The target is bacteriohemerythrin from a candidate division WOR-3 bacterium, and the sequence shown may be just one domain of it.

Target sequence: MKIEFTDELLTYVPEMDNQHKKLVELVNKVSDLLKLGDTKTAMDILSKELKAYVDTHFDAEEKFMESIGFPKLESHRKIHEAFKKQVYEYVNSLKEGDIEAFREALSLTWSWLFNHIATVDKDYGIFAKEKGLI

Starting binder, a 90-residue minibinder: SKLRRRKIRLLKLLRLGVRVADFFKELLKDLGQESEAIKRNYKEFKKTEKKIVKKLKKALEEDDDDDDDEEEEELDKDLEEIIKKLKKIV

The predicted pose of the binder on its target:
Amino acid sequence: MKIEFTDELLTYVPEMDNQHKKLVELVNKVSDLLKLGDTKTAMDILSKELKAYVDTHFDAEEKFMESIGFPKLESHRKIHEAFKKQVYEYVNSLKEGDIEAFREALSLTWSWLFNHIATVDKDYGIFAKEKGLI
Amino acid sequence: SKLRRRKIRLLKLLRLGVRVADFFKELLKDLGQESEAIKRNYKEFKKTEKKIVKKLKKALEEDDDDDDDEEEEELDKDLEEIIKKLKKIV
């Protein structure tokens, strides 16, 4: 089963939507590897790409929100910092064969897609449209 | 209206929630981690989702010009309930 990047995930900010698409691609890639029985590669890819995501995307997103004067920028920064810390704890503590830690990282990634991107991130796209900036 | 847009947004979130629940249930099965509790929680999530979807679709079909605080509070409770039940799967 694969998740498609559909309307529910759109912010209507193209650079942000492209970066969010990469996270959806990551989840689907991990799922495909697990179906092939390649849990080791799935864990390695999740760790590396999730870390790369929080290292690059949050800065780009916060800069966009700052550029449009988004009033909830500071609350977004706090949410981003908390998530980034969770990702680093996972990446730094992961041991080979630790299925429970891997499941927790998948849960964290899916909670981020559903609870943050689909709900919270959409707000800055709506704000930008209302201001005529996009 | 603002309330109408919130109902449409909640329908879209519920649709995404179903896809997440389906995906994670299959993922847990592939990992050998699908417990009887997970199966039960999935059933309860799907039942609740169907109930909320039916209610929202009916409300959107009615030409109701009256936006009130009780209806807005019900949307908030519905969202909270679905998030809570999804967390029991994910």

Everything said here about structure and binding is a structure prediction model's presumably reasonable guess, and none of it was measured.

## Q33→R

The first mutant changed one residue of the starting design, which served as the first incumbent. Q33 sat in the loop after the binder's first helix, where it made only marginal contact with the target's I99 and R103. The replacement swapped its neutral amide for a long, positively charged side chain.

Bearing the Q33→R substitution, the binder was predicted to bind the target less strongly. The model could not place the new arginine with confidence, so the contacts say little. One plausible reason is that a positive charge was unwelcome so close to the target's own R103. The incumbent stayed as it was.

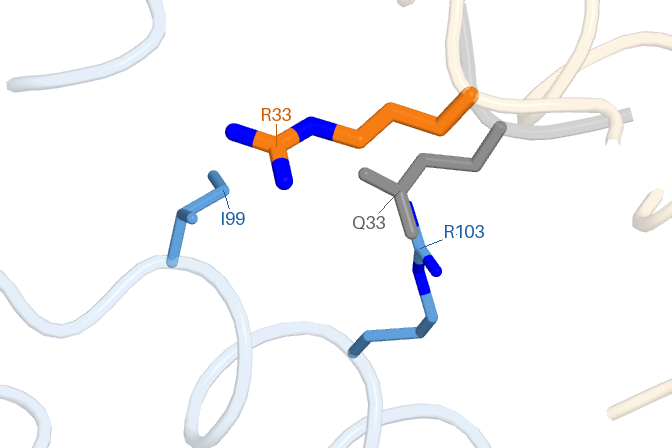
Close-up of Q33→R, with the old side chain in gray, the new one in orange and the target's I99 and R103 in blue. Each close-up shows one of several predicted models, with close polar atoms joined by dashes; the text goes by what most predictions agree on, which may be fewer bonds.

## L86→F

L86 lay near the end of the binder's third helix, with its side chain against the target's F114. This replacement kept the position hydrophobic but made it larger and aromatic.

Introducing L86→F into the binder greatly increased its predicted affinity for the target. F86 still met F114 and now reached N115 as well. Elsewhere, the binder's K12 formed a salt bridge with the target's D7, R9 touched I126, and L13 touched F114. The likely reason is the broader aromatic surface set against F114. L86→F was carried forward into the new incumbent.

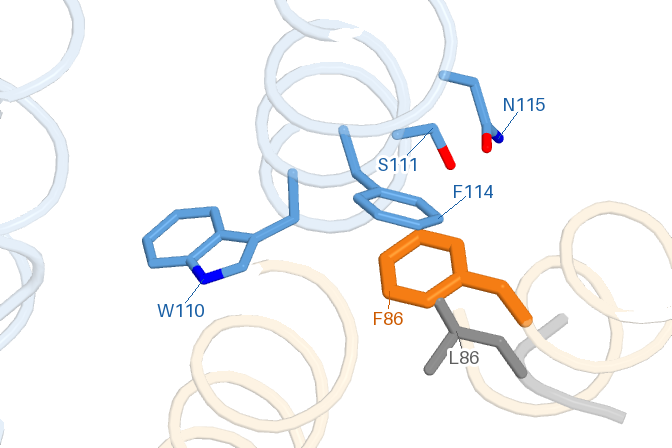
Close-up of L86→F with the target's W110, S111, F114 and N115.

## L27→F

L27, on the first helix, was surrounded by the target's S31, L34, L106 and W110. Here too, the replacement exchanged leucine for the bulkier, aromatic phenylalanine.

If we introduced L27→F, what we would see was looser binding, according to the model. F27 kept L34 and L106 but lost S31 and W110. Nearby, the binder's F23 let go of V27 and Q33 let go of I99. Perhaps the larger ring fitted poorly in a spot that already suited leucine. The incumbent kept L27.

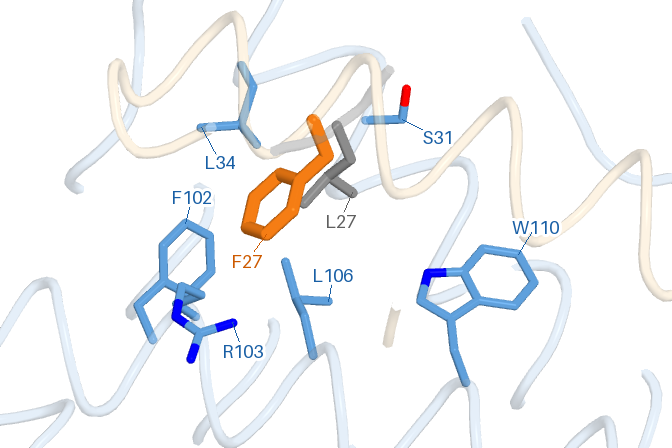
Close-up of L27→F with the target's S31, L34, F102, R103, L106 and W110.

## R9→K

R9, near the start of the first helix, was busy. Its side chain hydrogen-bonded to the backbone of the target's T119, formed a salt bridge with D123, and lay against K122 and I126. Lysine kept the positive charge in a different shape.

For the binder in complex with the target, the R9→K variant was predicted to be a roughly affinity-neutral change. That is striking, because K9 retained only a faint touch on I126, and the salt bridge between the binder's K12 and the target's D7 vanished too. Possibly these polar contacts at the edge contributed little. The incumbent kept R9.

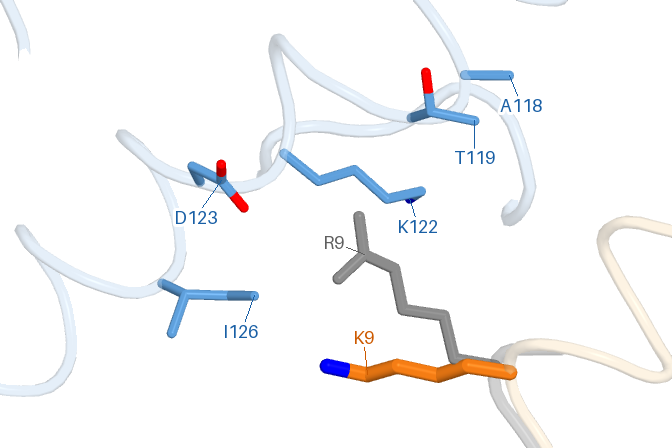
Close-up of R9→K with the target's A118, T119, K122, D123 and I126.

## R19→S

In the incumbent, R19 on the first helix hydrogen-bonded to the target's T6 and paired with the negatively charged E8. Serine is short and uncharged.

What happened to binding with R19→S was that it went down, by the model's estimate. S19 made no lasting contact with the target. R9 also lost its links to T119, D123 and I126, though the previous mutant had shed most of these at little predicted cost. The likelier reason is the loss of R19's own charge and reach beside E8. The incumbent kept R19.

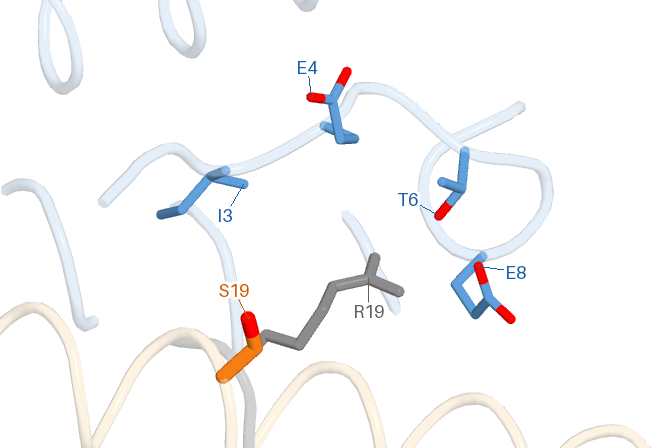
Close-up of R19→S with the target's I3, E4, T6 and E8.

## F23→E

F23, also on the first helix, touched a wide patch of the target: M1, K2, I3, V27, S31 and W110. This replacement put a negative charge where a large aromatic ring had been.

The predicted grip of the F23→E variant on the target neither tightened nor loosened to any clear degree. E23 held on to M1 and I3 only, and the binder's L27 lost its contact with S31. So many contacts gone at so little cost suggests that the ring was not essential here. The incumbent kept F23.

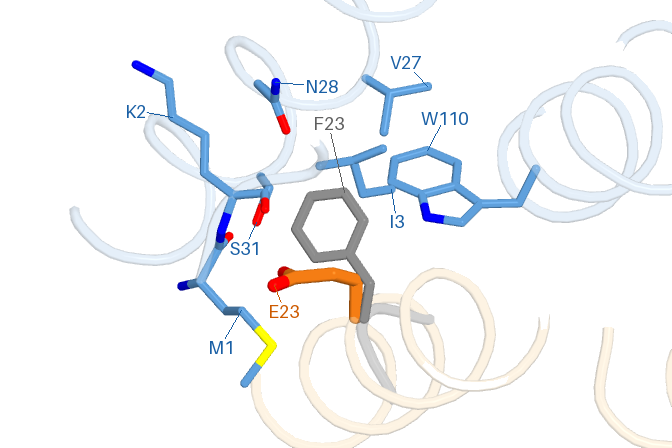
Close-up of F23→E with the target's M1, K2, I3, V27, N28, S31 and W110.

## D30→I

D30 sat near the end of the first helix, just grazing the target's K35. The replacement removed a negative charge and supplied a branched hydrophobic side chain.

Bearing the D30→I substitution, the binder was predicted to bind the target more strongly. I30 settled against both L34 and K35, and the binder's V90 picked up W110, while R9, L13 and L27 each dropped a contact. The gain probably came from greasy surface meeting L34. D30→I joined L86→F in the new incumbent.

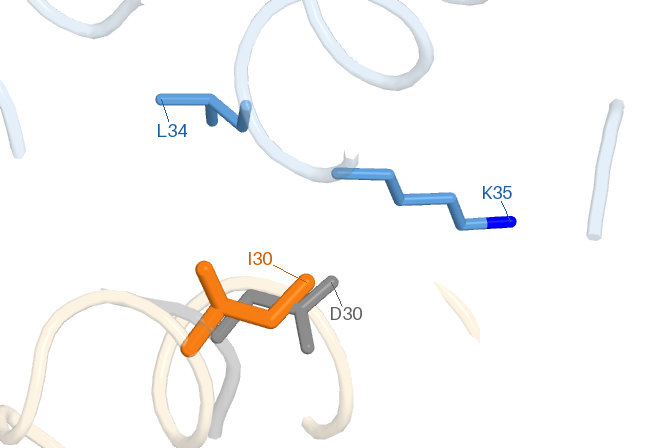
Close-up of D30→I with the target's L34 and K35.

## L31→A

L31, one residue further along the first helix, pressed against the target's F102. Alanine is still hydrophobic but much smaller.

Introducing L31→A into the binder sharply decreased its predicted affinity for the target. A31 had no steady contact with the target at all. Some contacts shifted elsewhere, including the loss of the K12 salt bridge with D7, but that bridge had also vanished in the roughly neutral R9→K mutant. The simplest inference is that alanine was too small to fill the space beside F102. The incumbent kept L31.

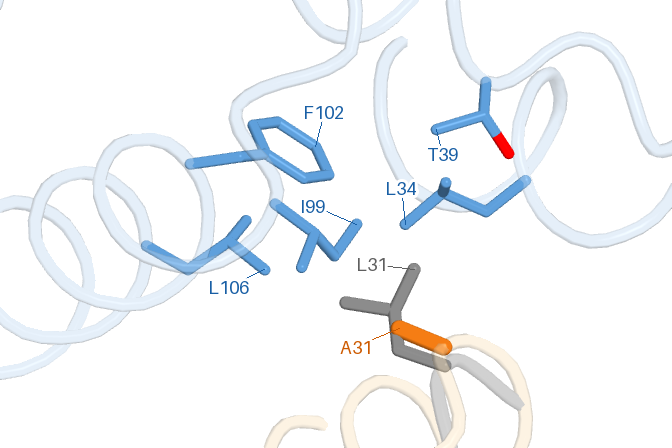
Close-up of L31→A with the target's L34, T39, I99, F102 and L106.

## R9→E

Position 9 came up again, this time with its charge reversed. In the current incumbent, R9 still bonded to the backbone of the target's T119, paired with D123 and lay against K122.

If we introduced R9→E, what we would see was more or less steady binding, in the model's view. E9 made no steady contact with the target, and the K12 salt bridge with D7 was lost, while L13 gained F114. Like lysine before it, glutamate gave up R9's polar contacts without a clear penalty, so those contacts probably mattered little. The incumbent kept R9.

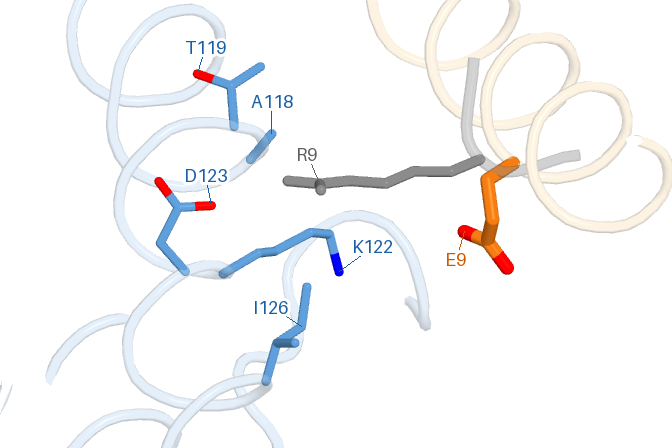
Close-up of R9→E with the target's A118, T119, K122, D123 and I126.

## L13→Q

L13, on the first helix, rested on the target's A118 and T119. Glutamine is similar in length but polar.

For the binder in complex with the target, the L13→Q variant was predicted to be an affinity-reducing change. Q13 made only weak contact with F114, A118 and T119, and the binder's Q33 lost I99, although K12 gained a contact with D7. A polar amide was probably a poor partner for the hydrophobic surface of F114 and A118. The incumbent kept L13.

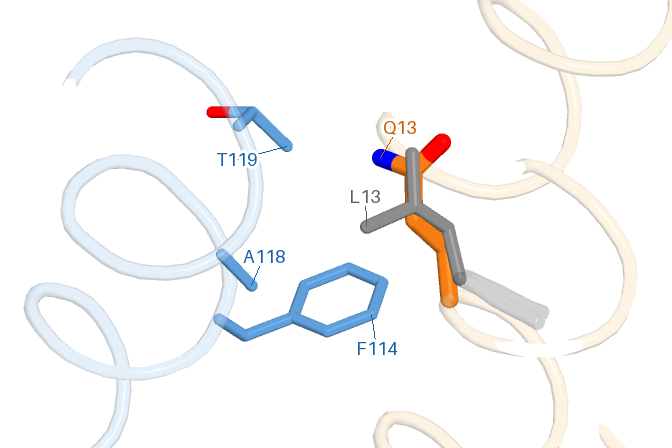
Close-up of L13→Q with the target's F114, A118 and T119.

## L27→F, again

This replacement returned in a changed background, now with I30 nearby. L27 was touching the target's S31, L34 and W110.

What happened to binding with L27→F was that it went down once more, as predicted. This time F27 kept all three contacts and added L106. The binder's Q33 also gained a hydrogen bond to E100, while F23 lost V27. The contacts therefore don't explain the result, though a slightly strained fit for the bulkier ring remains possible. The incumbent kept L27.

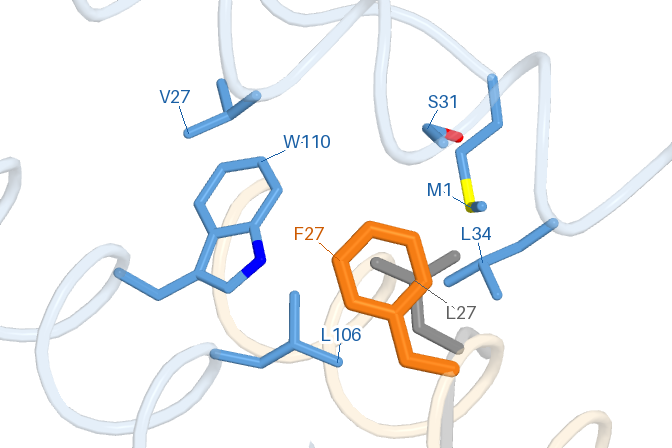
Close-up of L27→F with the target's M1, V27, S31, L34, L106 and W110.

## L28→E

L28, on the first helix, lay along the target's R103. Glutamate brought a negative charge towards that positive one, which on paper might look like an invitation to a salt bridge.

The predicted grip of the L28→E variant on the target loosened greatly. The model gave no reliable position for E28, so no such bridge can be claimed, and the contacts leave the size of the drop unexplained. Losing a hydrophobic side chain may have been part of it. The incumbent kept L28.

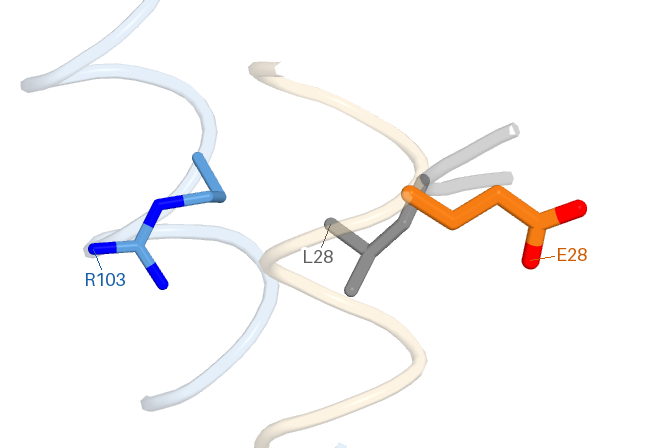
Close-up of L28→E, with the variant laid onto the earlier design's pose, and the target's R103.

## F86→R

This mutant revisited position 86 on the third helix, where the incumbent's F86 touched the target's F114 and N115. Arginine is long, but charged rather than aromatic.

Bearing the F86→R substitution, the binder was predicted to bind the target far less strongly. R86 still touched F114 and even hydrogen-bonded to N115. R9 and K12 lost polar contacts, but similar losses had accompanied the neutral changes at position 9. The likely problem was a charged side chain replacing an aromatic one beside F114. The incumbent kept F86.

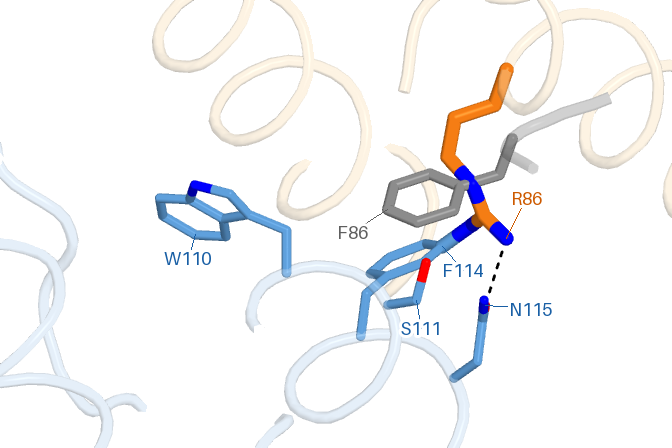
Close-up of F86→R with the target's W110, S111, F114 and N115.

## F24→Y

F24, on the first helix, contacted the target's L106, S107 and W110. Tyrosine keeps the aromatic ring and adds a hydroxyl group.

Introducing F24→Y into the binder left its predicted affinity for the target about unchanged. Y24 touched the same three residues, with no new hydrogen bond to the target. The preserved ring probably accounts for the similar result. The incumbent kept F24.

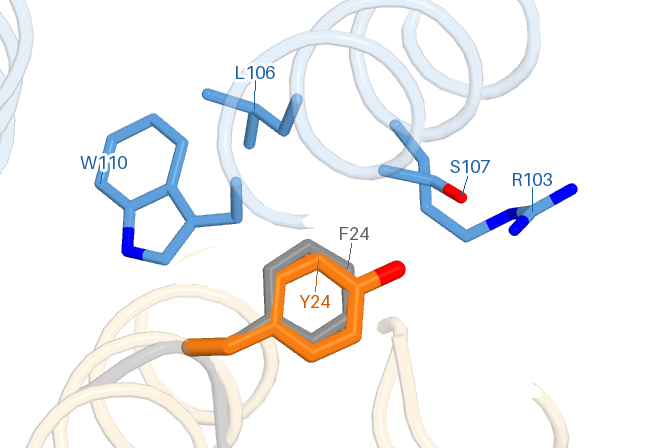
Close-up of F24→Y with the target's R103, L106, S107 and W110.

## F23→Q

Position 23 also had a second turn. F23 still covered the target's M1, K2, I3, V27, S31 and W110, and the replacement was polar but uncharged.

If we introduced F23→Q, what we would see was tighter binding, on the model's estimate. Q23 hydrogen-bonded to the backbone of M1 and to N28 and W110, while still touching I3 and S31. The binder's L13, V20 and I83 gained contacts, whereas R9 lost its links to T119 and D123. The new hydrogen bonds are the likeliest reason. F23→Q was carried forward with L86→F and D30→I.

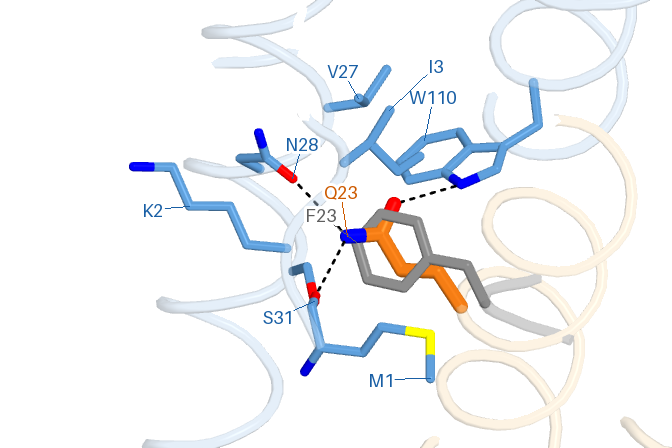
Close-up of F23→Q with the target's M1, K2, I3, V27, N28, S31 and W110.

## K57→E

K57 lay on the second helix, without steady contact with the target. The replacement reversed its charge.

For the binder in complex with the target, the K57→E variant was predicted to be a nearly affinity-neutral change. E57 made no steady contact either, which fits a position away from the interface. The incumbent kept K57.

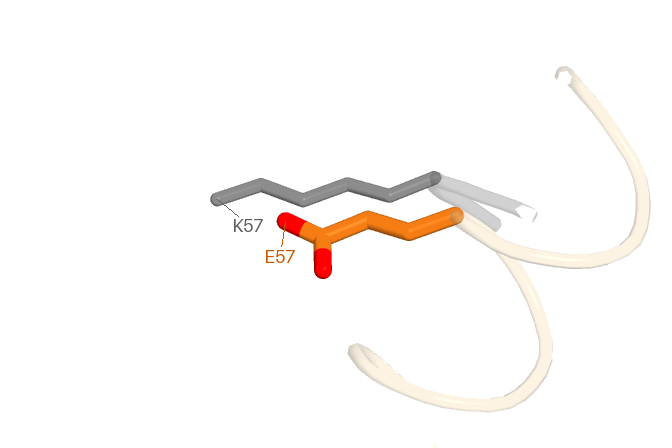
Close-up of K57→E, with no target residue close enough to be drawn.

## The final design

The best design overall was the one carrying L86→F, D30→I and F23→Q. It was predicted to bind far more strongly than the starting binder.

Final binder: SKLRRRKIRLLKLLRLGVRVADQFKELLKILGQESEAIKRNYKEFKKTEKKIVKKLKKALEEDDDDDDDEEEEELDKDLEEIIKKFKKIV

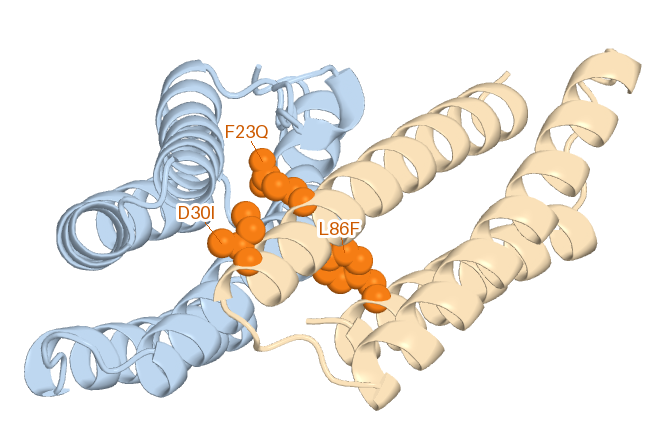
The whole final complex, with the target in pale blue, the binder in pale orange and the side chains that differ from the start as orange spheres.

## What this target wants from a binder

The predictions favor a first helix that presents a hydrophobic face, backed by an aromatic residue on the third. Position 86 wants phenylalanine against the target's F114: leucine was much weaker there, and so was arginine.

Along the first helix, positions 13, 27, 28 and 31 favor leucine over every alternative tried. Position 13 should avoid polar glutamine, 27 the bulk of phenylalanine, 28 the charge of glutamate, and 31 the smallness of alanine. Position 30 favors isoleucine beside L34 and K35, while position 24 accepted either phenylalanine or tyrosine.

Polar groups help in particular places. Position 23 favors glutamine, which can hydrogen-bond around M1, N28 and W110; glutamate there did about as well as phenylalanine, though in an earlier background. Position 19 favors arginine near E8 over serine. At position 9, by contrast, arginine's visible salt bridge seemed to buy little, a reminder that a contact in a model is not proof of its worth.

Extra positive charge at position 33, near R103, is best avoided. Other contacting positions, such as L16 and V20, were never varied, so their importance remains untested even in prediction.